# Design review: an antibody Fv against GTP pyrophosphokinase

The target is GTP pyrophosphokinase from a Clostridia bacterium.

Target sequence: MLDTERIVDARWAMDAKSSYTATIQVEANERTGLLMDISQVLASMNISIITMNAKTDKNNDIVWTLLTFDVVSAGQLDNIIKSMRKIRGVTRAYRINV

Starting Fv, numbered sequentially along each chain: VH: QVQLQESGAELVRPGASVKLSCKASGYSITDSEMNWVKQRPGQGLEWIGNIKAILDFTNYNQKFKDKATLTVDKSSNTAYIQLSSPTSEDSAVYYCTRLSSRFIYWGQGTTLTVSA VL: DIQLTQSPALMSASPGEKVTMTCSASSSVNYIYWYQQKPRSSPKPWIYLTSNLASGVPARFSGSGSGTSYSLTISSMEAEDAATYYCQQLDELPLTFGGGTKLELK

Folding the sequences together gives this model.
């Protein structure tokens, strides 16, 4: 006979392991190694990049990067964004609601 | 030399949709972004949203999601804001602005008056 | 949403006085941007990335702060400094502005 509390606990455990796709935008001053440093944040956290689209406004040496990846929590996403903001040359990073 | 030239003042009746324009020169809006900001008389500034044409992406302030539609015309280097079902609460100056971290430019503003 | 609270809402200063106004954020931001607005004019970029003066801004202006607490300082008030000053954050959507500090010449 299954314990109702165990069934509920199993469902909570499976939900806690779920992930969802997040998209962030990063604005930075262009420099050699910028995109490597941006991608290294996710790599250091063992997160695979689903998509990365970077485009340069050459008039102002600004790089706009759109990154999509899977996260397991809002807290993990916040930590990624905070880490992006610490990269030399990065001036803005924030979540995009797609 | 970046310039943002907005369309002239508008007077509209309530409910009559209106489209305001912002022509950029000195840079390409397809390689950048455009923001829209509302300022009612004697009041502060509210961000409406932006269109990031460089990323094919539009963001709205939730407050304006059902009011404003942001578009660009790449061939004329012009951004637009369309306001649906205007009321007297929509009477304001509307600014287009490029709000990147180091390069910030503002249009001169378009005064919209929604008549009673 | 990150709310920006500017203090004071209204202040006055005599020529030569030091002026300091503040911008408090409801959660930490990396940078604050400041704008000067005079009647019948669009906001003008004044200070970017917390402490960098925009082109044409007099050296008597400075910006400082970190985390949730930021300030704009005028070392010696001049008549043309009478204006409304707005702070802004660009860290998080929606982008938000402070309510403004109106600075008057006494």
């Amino acid at each position: 006979m299954l314990d109702t509390e165990r069934i509920v606990d199993a469902r909570w455990a499976m939900d806690a392991k779920s992930s969802y796709t997040a998209t962030i935008q990063v604005e930075a001053n262009e420099r050699t190694g910028l995109l490597m440093d941006i991608s290294q944040v996710l790599a250091s956290m063992n997160i695979s990049i689903i998509t990365m689209n970077a485009k340069t406004d050459k008039n102002n040496d600004i790089v706009w990067t759109l990154l999509t990846f899977d996260v397991v929590s809002a807290g993990q996403l916040d930590n990624i964004i905070k880490s992006m903001r610490k990269i030399r040359g990065v001036t803005r990073a924030y979540r995009i609601n797609v | 030399q970046v310039q943002l030239q907005e369309s002239g003042a508008e007077l509209v009746r309530p409910g009559a949709s209106v489209k305001l324009s912002c022509k950029a020169s000195g840079y390409s809006i397809t390689d950048s972004e455009m923001n829209w900001v509302k300022q009612r008389p004697g009041q502060g500034l509210e961000w409406i949203g932006n269109i990031k044409a460089i990323l094919d992406f539009t963001n709205y302030n939730q407050k304006f999601k059902d009011k404003a539609t942001l578009t660009v015309d790449k061939s004329s280097n012009t951004a637009y804001i369309q306001l649906s079902s205007p009321t007297s609460e929509d009477s304001a100056v509307y600014y287009c602005t490029r709000l990147s971290s180091r390069f910030i430019y503002w249009g001169q503003g378009t005064t919209l008056t929604v008549s009673a | 949403d990150i709310q920006l609270t500017q203090s004071p809402a209204l202040m006055s200063a005599s020529p030569g006085e030091k002026v300091t106004m503040t911008c408090s954020a409801s959660s930490s931001v990396n940078y604050i941007y400041w704008y000067q607005q005079k009647p019948r004019s669009s906001p003008k970029p004044w200070i970017y990335l917390t402490s960098n003066l925009a082109s044409g801004v007099p050296a008597r202006f400075s910006g400082s702060g970190s985390g949730t607490s930021y300030s704009l300082t005028i070392s010696s008030m001049e008549a043309e400094d009478a204006a409304t000053y707005y702070c802004q954050q660009l860290d998080e959507l929606p982008l938000t502005f402070g309510g403004g500090t109106k600075l008057e010449l006494k």

Every structure and ranking here comes from computational prediction rather than experiment.

## 1. Heavy 33 and light 31

With methionine in place of heavy Glu33 and serine in place of light Tyr31, the candidate ranks far lower than the starting sequence. No reliable complex is predicted. Losing Glu33's salt bridge to target Arg92, Tyr31's packing against target Thr91, or both may be responsible.

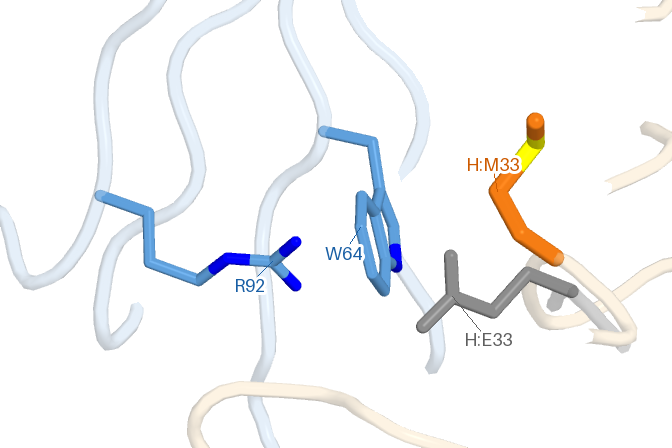
Methionine (orange) in place of heavy Glu33 (gray), overlaid on the parent pose beside target Trp64 and Arg92 (blue). Each close-up shows one of several predicted models, with close polar atoms joined by dashes; the text goes by what most predictions agree on, which may be fewer bonds.

## 2. Light 49 and 93

Phenylalanine in place of both light Leu49 and light Leu93 ranks far lower. The leucines rest against target Thr91 and Tyr94, respectively. Rings may crowd these sites, but there is no dependable pose to inspect.

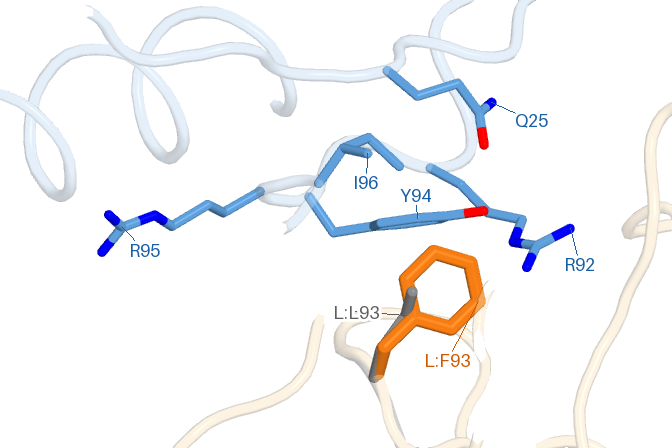
Phenylalanine in place of light Leu93, overlaid on the parent pose near target Tyr94.

## 3. Heavy 52 and light 93

Phenylalanine in place of heavy Lys52, with asparagine in place of light Leu93, ranks higher and becomes the parent sequence. Lys52 hydrogen-bonds to target Tyr94 but holds a positive charge near target Arg92. Phe52 gives up that bond, keeps contact with target Gln25 and adds target Trp64. Less repulsion and more aromatic packing plausibly help, though Asn93, still against Tyr94, may contribute.

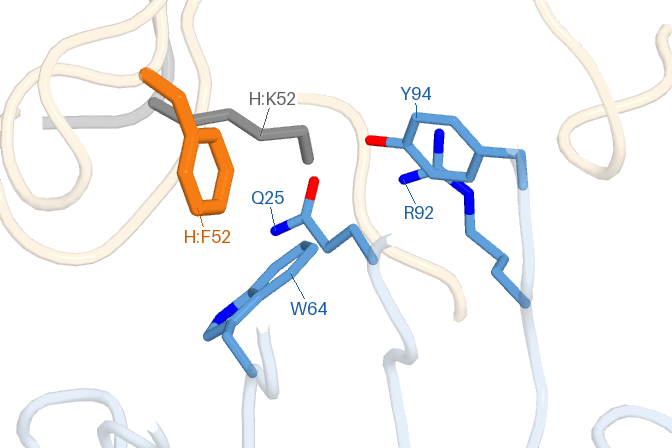
Phenylalanine in place of heavy Lys52, among target Gln25, Trp64, Arg92 and Tyr94.

## 4. Light 49 and 91

The candidate with asparagine in place of light Leu49 and glutamate in place of light Asp91 ranks far lower than the new parent. Its placement is uncertain. Asp91 forms a salt bridge with target Arg85 that a longer acid might distort, and polar asparagine may not reproduce leucine's packing against target Thr91.

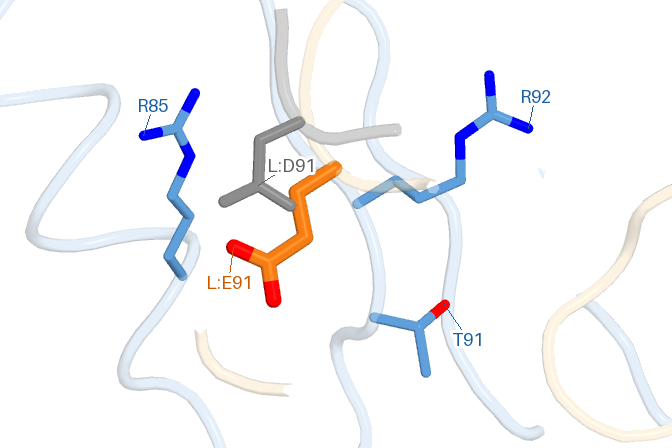
Glutamate in place of light Asp91, near target Arg85.

## 5. Heavy 101 and 102

Glutamine in place of heavy Ser101 and histidine in place of heavy Arg102 together rank far lower. In the parent, Ser101 hydrogen-bonds to target Glu27 and Thr91, and Arg102 to target Asn29 and the Asp61 backbone. The candidate has no credible pose, perhaps because this network depends on side-chain size and reach.

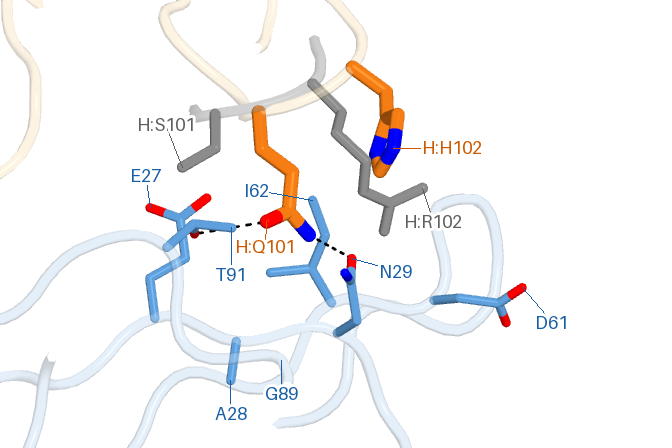
Glutamine and histidine in place of heavy Ser101 and Arg102, near target Glu27 and Asn29.

## 6. Heavy 101 and light 30

With glycine in place of both heavy Ser101 and light Asn30, the design ranks lower. Gly101 keeps the backbone hydrogen bond to target Glu27 but lacks the hydroxyl that bonds to target Glu27 and Thr91. Light 30 leaves target Arg85, and heavy Arg102 loses its bond to target Asn29. Any of these losses could matter.

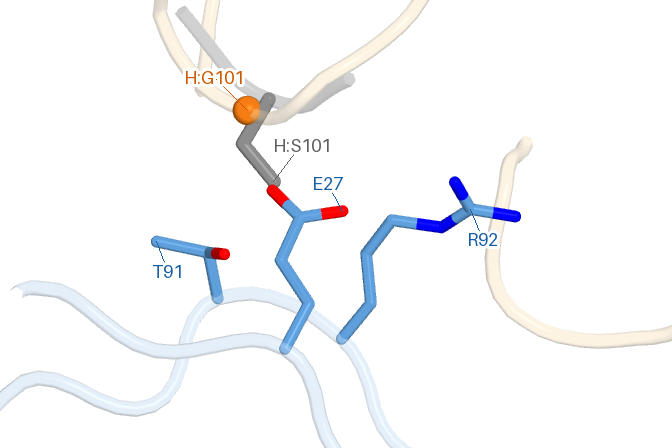
Glycine in place of heavy Ser101, beside target Glu27 and Thr91.

## 7. Heavy 33 and 102

Aspartate in place of heavy Glu33, paired with histidine in place of heavy Arg102, ranks far lower. No convincing complex emerges. Glu33 only grazes target Trp64 in this parent, so suspicion falls on losing Arg102's hydrogen bonds, although neither mutation is tested alone.

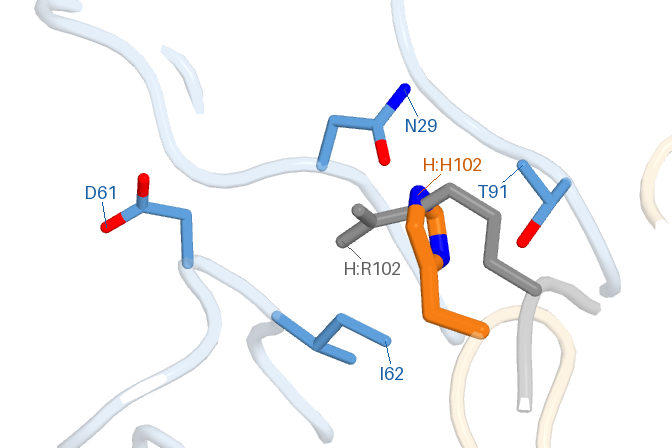
Histidine in place of heavy Arg102, near target Asn29 and Asp61.

## 8. Heavy 102 and light 91

This candidate carries lysine in place of heavy Arg102 and tyrosine in place of light Asp91, and ranks far lower. Its contacts cannot be modelled reliably. Lysine keeps the charge without arginine's branched hydrogen-bonding group, and tyrosine cannot form a salt bridge with target Arg85. Either may be costly.

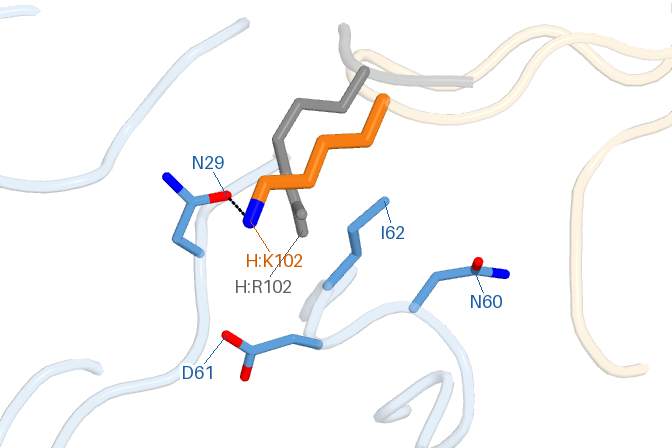
Lysine in place of heavy Arg102, near target Asn29, Asn60 and Asp61.

## 9. Heavy 100 and 102

Alanine in place of heavy Ser100 with asparagine in place of heavy Arg102 ranks lower. Ser100 packs against target Trp64, which alanine only brushes. Asn102 retains the bond to target Asn29 but loses the one to the target Asp61 backbone, probably for lack of reach.

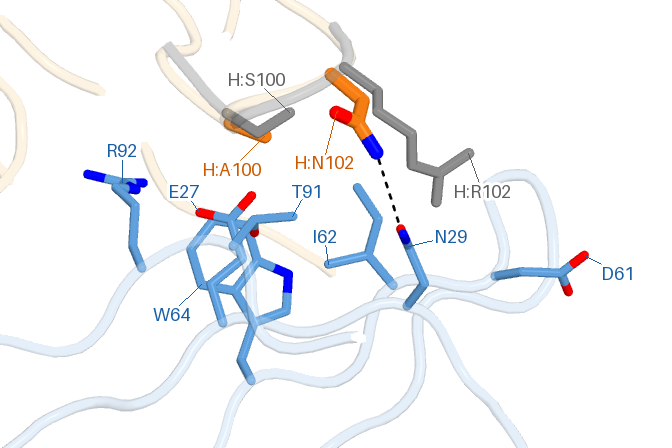
Alanine and asparagine in place of heavy Ser100 and Arg102, near target Asn29, Asp61 and Trp64.

## 10. Heavy 33 and 54

With glutamine in place of heavy Glu33 and tyrosine in place of heavy Ile54, the candidate ranks far lower. Its pose is unresolved. Tyrosine may be too bulky where Ile54 meets target Lys55, or Glu33's charge may matter more than its slight contact suggests.

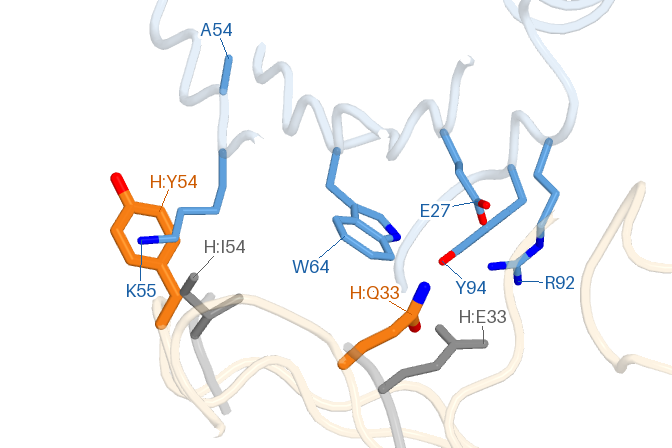
Glutamine and tyrosine in place of heavy Glu33 and Ile54, near target Lys55, Trp64 and Arg92.

## 11. Heavy 33 and light 30

Proline in place of heavy Glu33 and tyrosine in place of light Asn30 together rank far lower. Proline could distort the heavy-chain loop, and tyrosine adds bulk beside target Arg85. Without a trustworthy complex, the cause stays open.

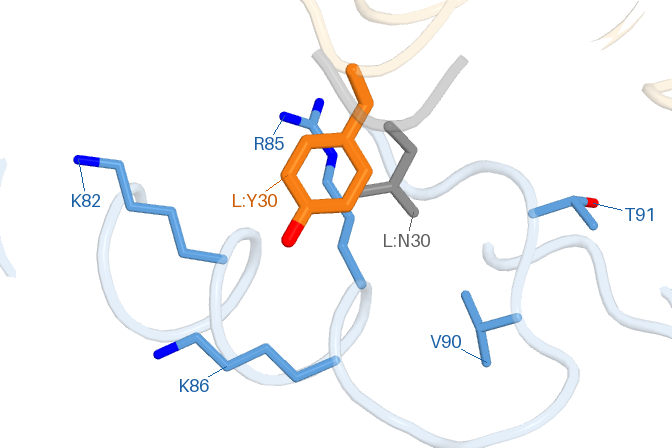
Tyrosine in place of light Asn30, near target Arg85 and Val90.

## 12. Heavy 54 and light 91

Valine in place of heavy Ile54, combined with serine in place of light Asp91, ranks lower. Valine still meets target Lys55. Serine keeps the backbone hydrogen bond to target Arg85 but loses the packing and salt bridge, the likelier source of the decline.

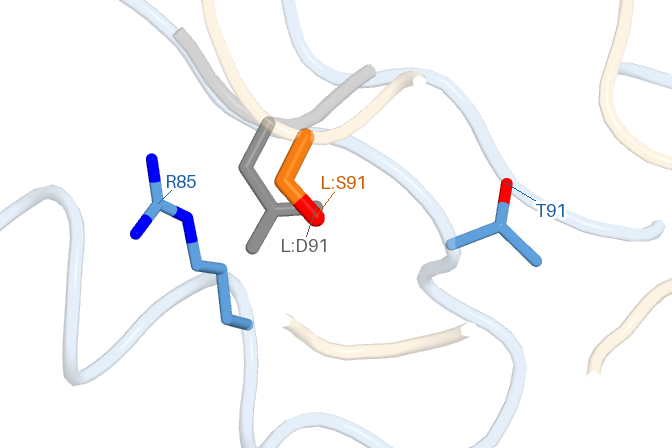
Serine in place of light Asp91, beside target Arg85.

## 13. Heavy 55 and light 30

With glutamate in place of heavy Leu55 and tryptophan in place of light Asn30, the candidate ranks far higher and becomes the parent sequence. Asn30 touches only target Arg85, whereas the broad indole also covers target Val90, Thr91 and Arg92. Glu55 stays against target Leu66 and adds a hydrogen bond to target Asn53, while heavy Glu33 gains one to target Gln25. The wider packing is a plausible cause, though it is not isolated.

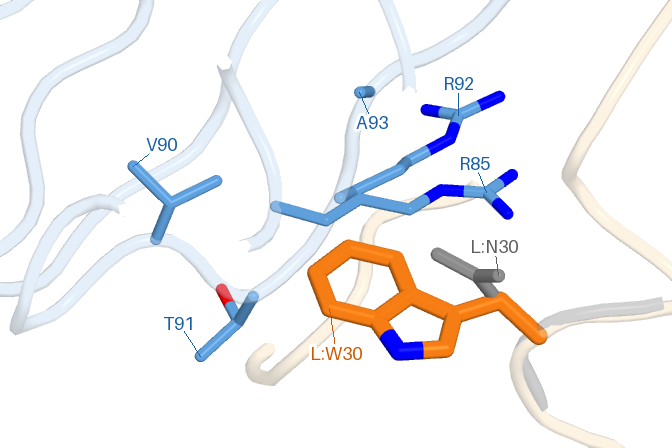
Tryptophan in place of light Asn30, with the parent overlaid on the new pose, near target Arg85, Val90, Thr91 and Arg92.

## 14. Heavy 55 and light 95

Leucine in place of heavy Glu55, with phenylalanine in place of light Leu95, ranks higher and is carried forward. The restored leucine trades a hydrogen bond for packing across target Asn53, Ala54, Lys55, Trp64 and Leu66. Phe95 keeps its predecessor's contact with target Tyr94. Heavy Asp31 gains a salt bridge to target Lys55, and heavy Glu33 a hydrogen bond to Tyr94. Glu55 thus appears dispensable, which points to light Trp30 for the previous gain.

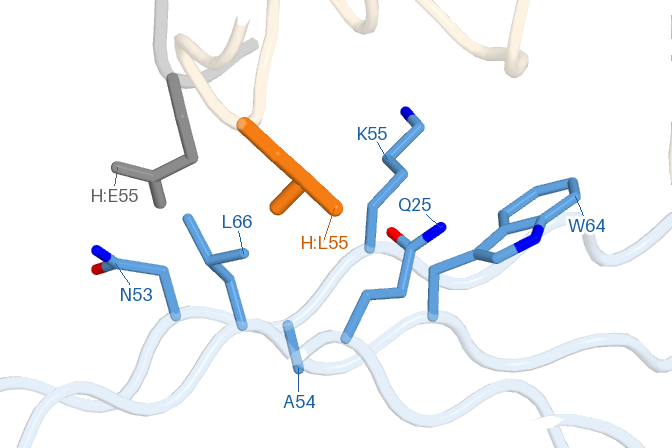
Leucine in place of heavy Glu55, with the parent overlaid on the new pose, near target Asn53, Trp64 and Leu66.

## 15. Heavy 52 and 103

The candidate with isoleucine in place of heavy Phe52 and glycine in place of heavy Phe103 ranks far lower. Ile52 still touches target Trp64, but glycine loses Phe103's packing against target Asn60 and Ile62, probably the greater cost. Heavy Asp31's salt bridge and heavy Glu33's bond to target Gln25 also disappear.

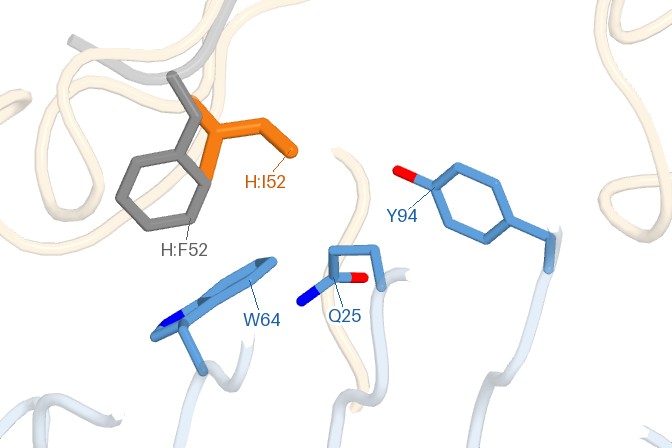
Isoleucine in place of heavy Phe52, near target Gln25, Trp64 and Tyr94.

## 16. Heavy 55 and light 30

Threonine in place of heavy Leu55 and glycine in place of light Trp30 together rank lower. Threonine reaches only target Asn53 and Leu66, glycine makes no lasting contact, and light Asp91 loses its salt bridge to target Arg85. Reduced packing at either position could explain the result.

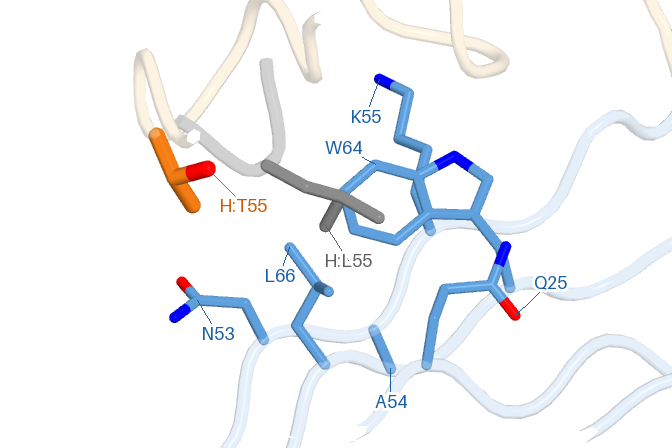
Threonine in place of heavy Leu55, near target Asn53 and Leu66.

## The resulting design

Candidate 14 is the best overall and ranks far higher than the start. Its confidently predicted interface includes four mutations: heavy Phe52 and light Trp30, Asn93 and Phe95.

Final sequence: VH: QVQLQESGAELVRPGASVKLSCKASGYSITDSEMNWVKQRPGQGLEWIGNIFAILDFTNYNQKFKDKATLTVDKSSNTAYIQLSSPTSEDSAVYYCTRLSSRFIYWGQGTTLTVSA VL: DIQLTQSPALMSASPGEKVTMTCSASSSVWYIYWYQQKPRSSPKPWIYLTSNLASGVPARFSGSGSGTSYSLTISSMEAEDAATYYCQQLDENPFTFGGGTKLELK

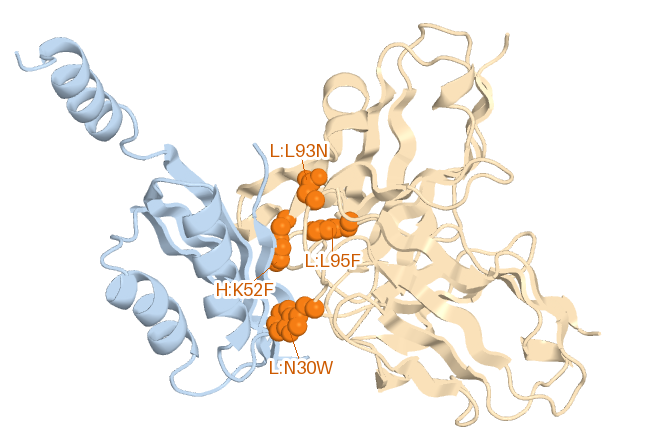
The final complex, with the target pale blue, the Fv pale orange and side chains that differ from the start as orange spheres.

## What this target wants

Because mutations come in pairs, preferences at single positions are inferences.

The predictions favor broad packing. This means tryptophan at light 30 over target Arg85 and Val90 to Arg92, and phenylalanine at heavy 52 with leucine at heavy 55 around target Trp64. Phenylalanine also appears to suit heavy 103, against target Asn60 and Ile62, and light 95, against target Tyr94.

They also favor keeping the polar anchors: heavy Glu33 with target Arg92, light Asp91 with target Arg85, heavy Ser101 with target Glu27 and Thr91, and heavy Arg102 with target Asn29 and the Asp61 backbone.

They disfavor glycine at contact positions and, more tentatively, a positive charge near target Arg92. Even conservative replacements of heavy Glu33, heavy Arg102 or light Asp91 appear only in candidates that rank far lower.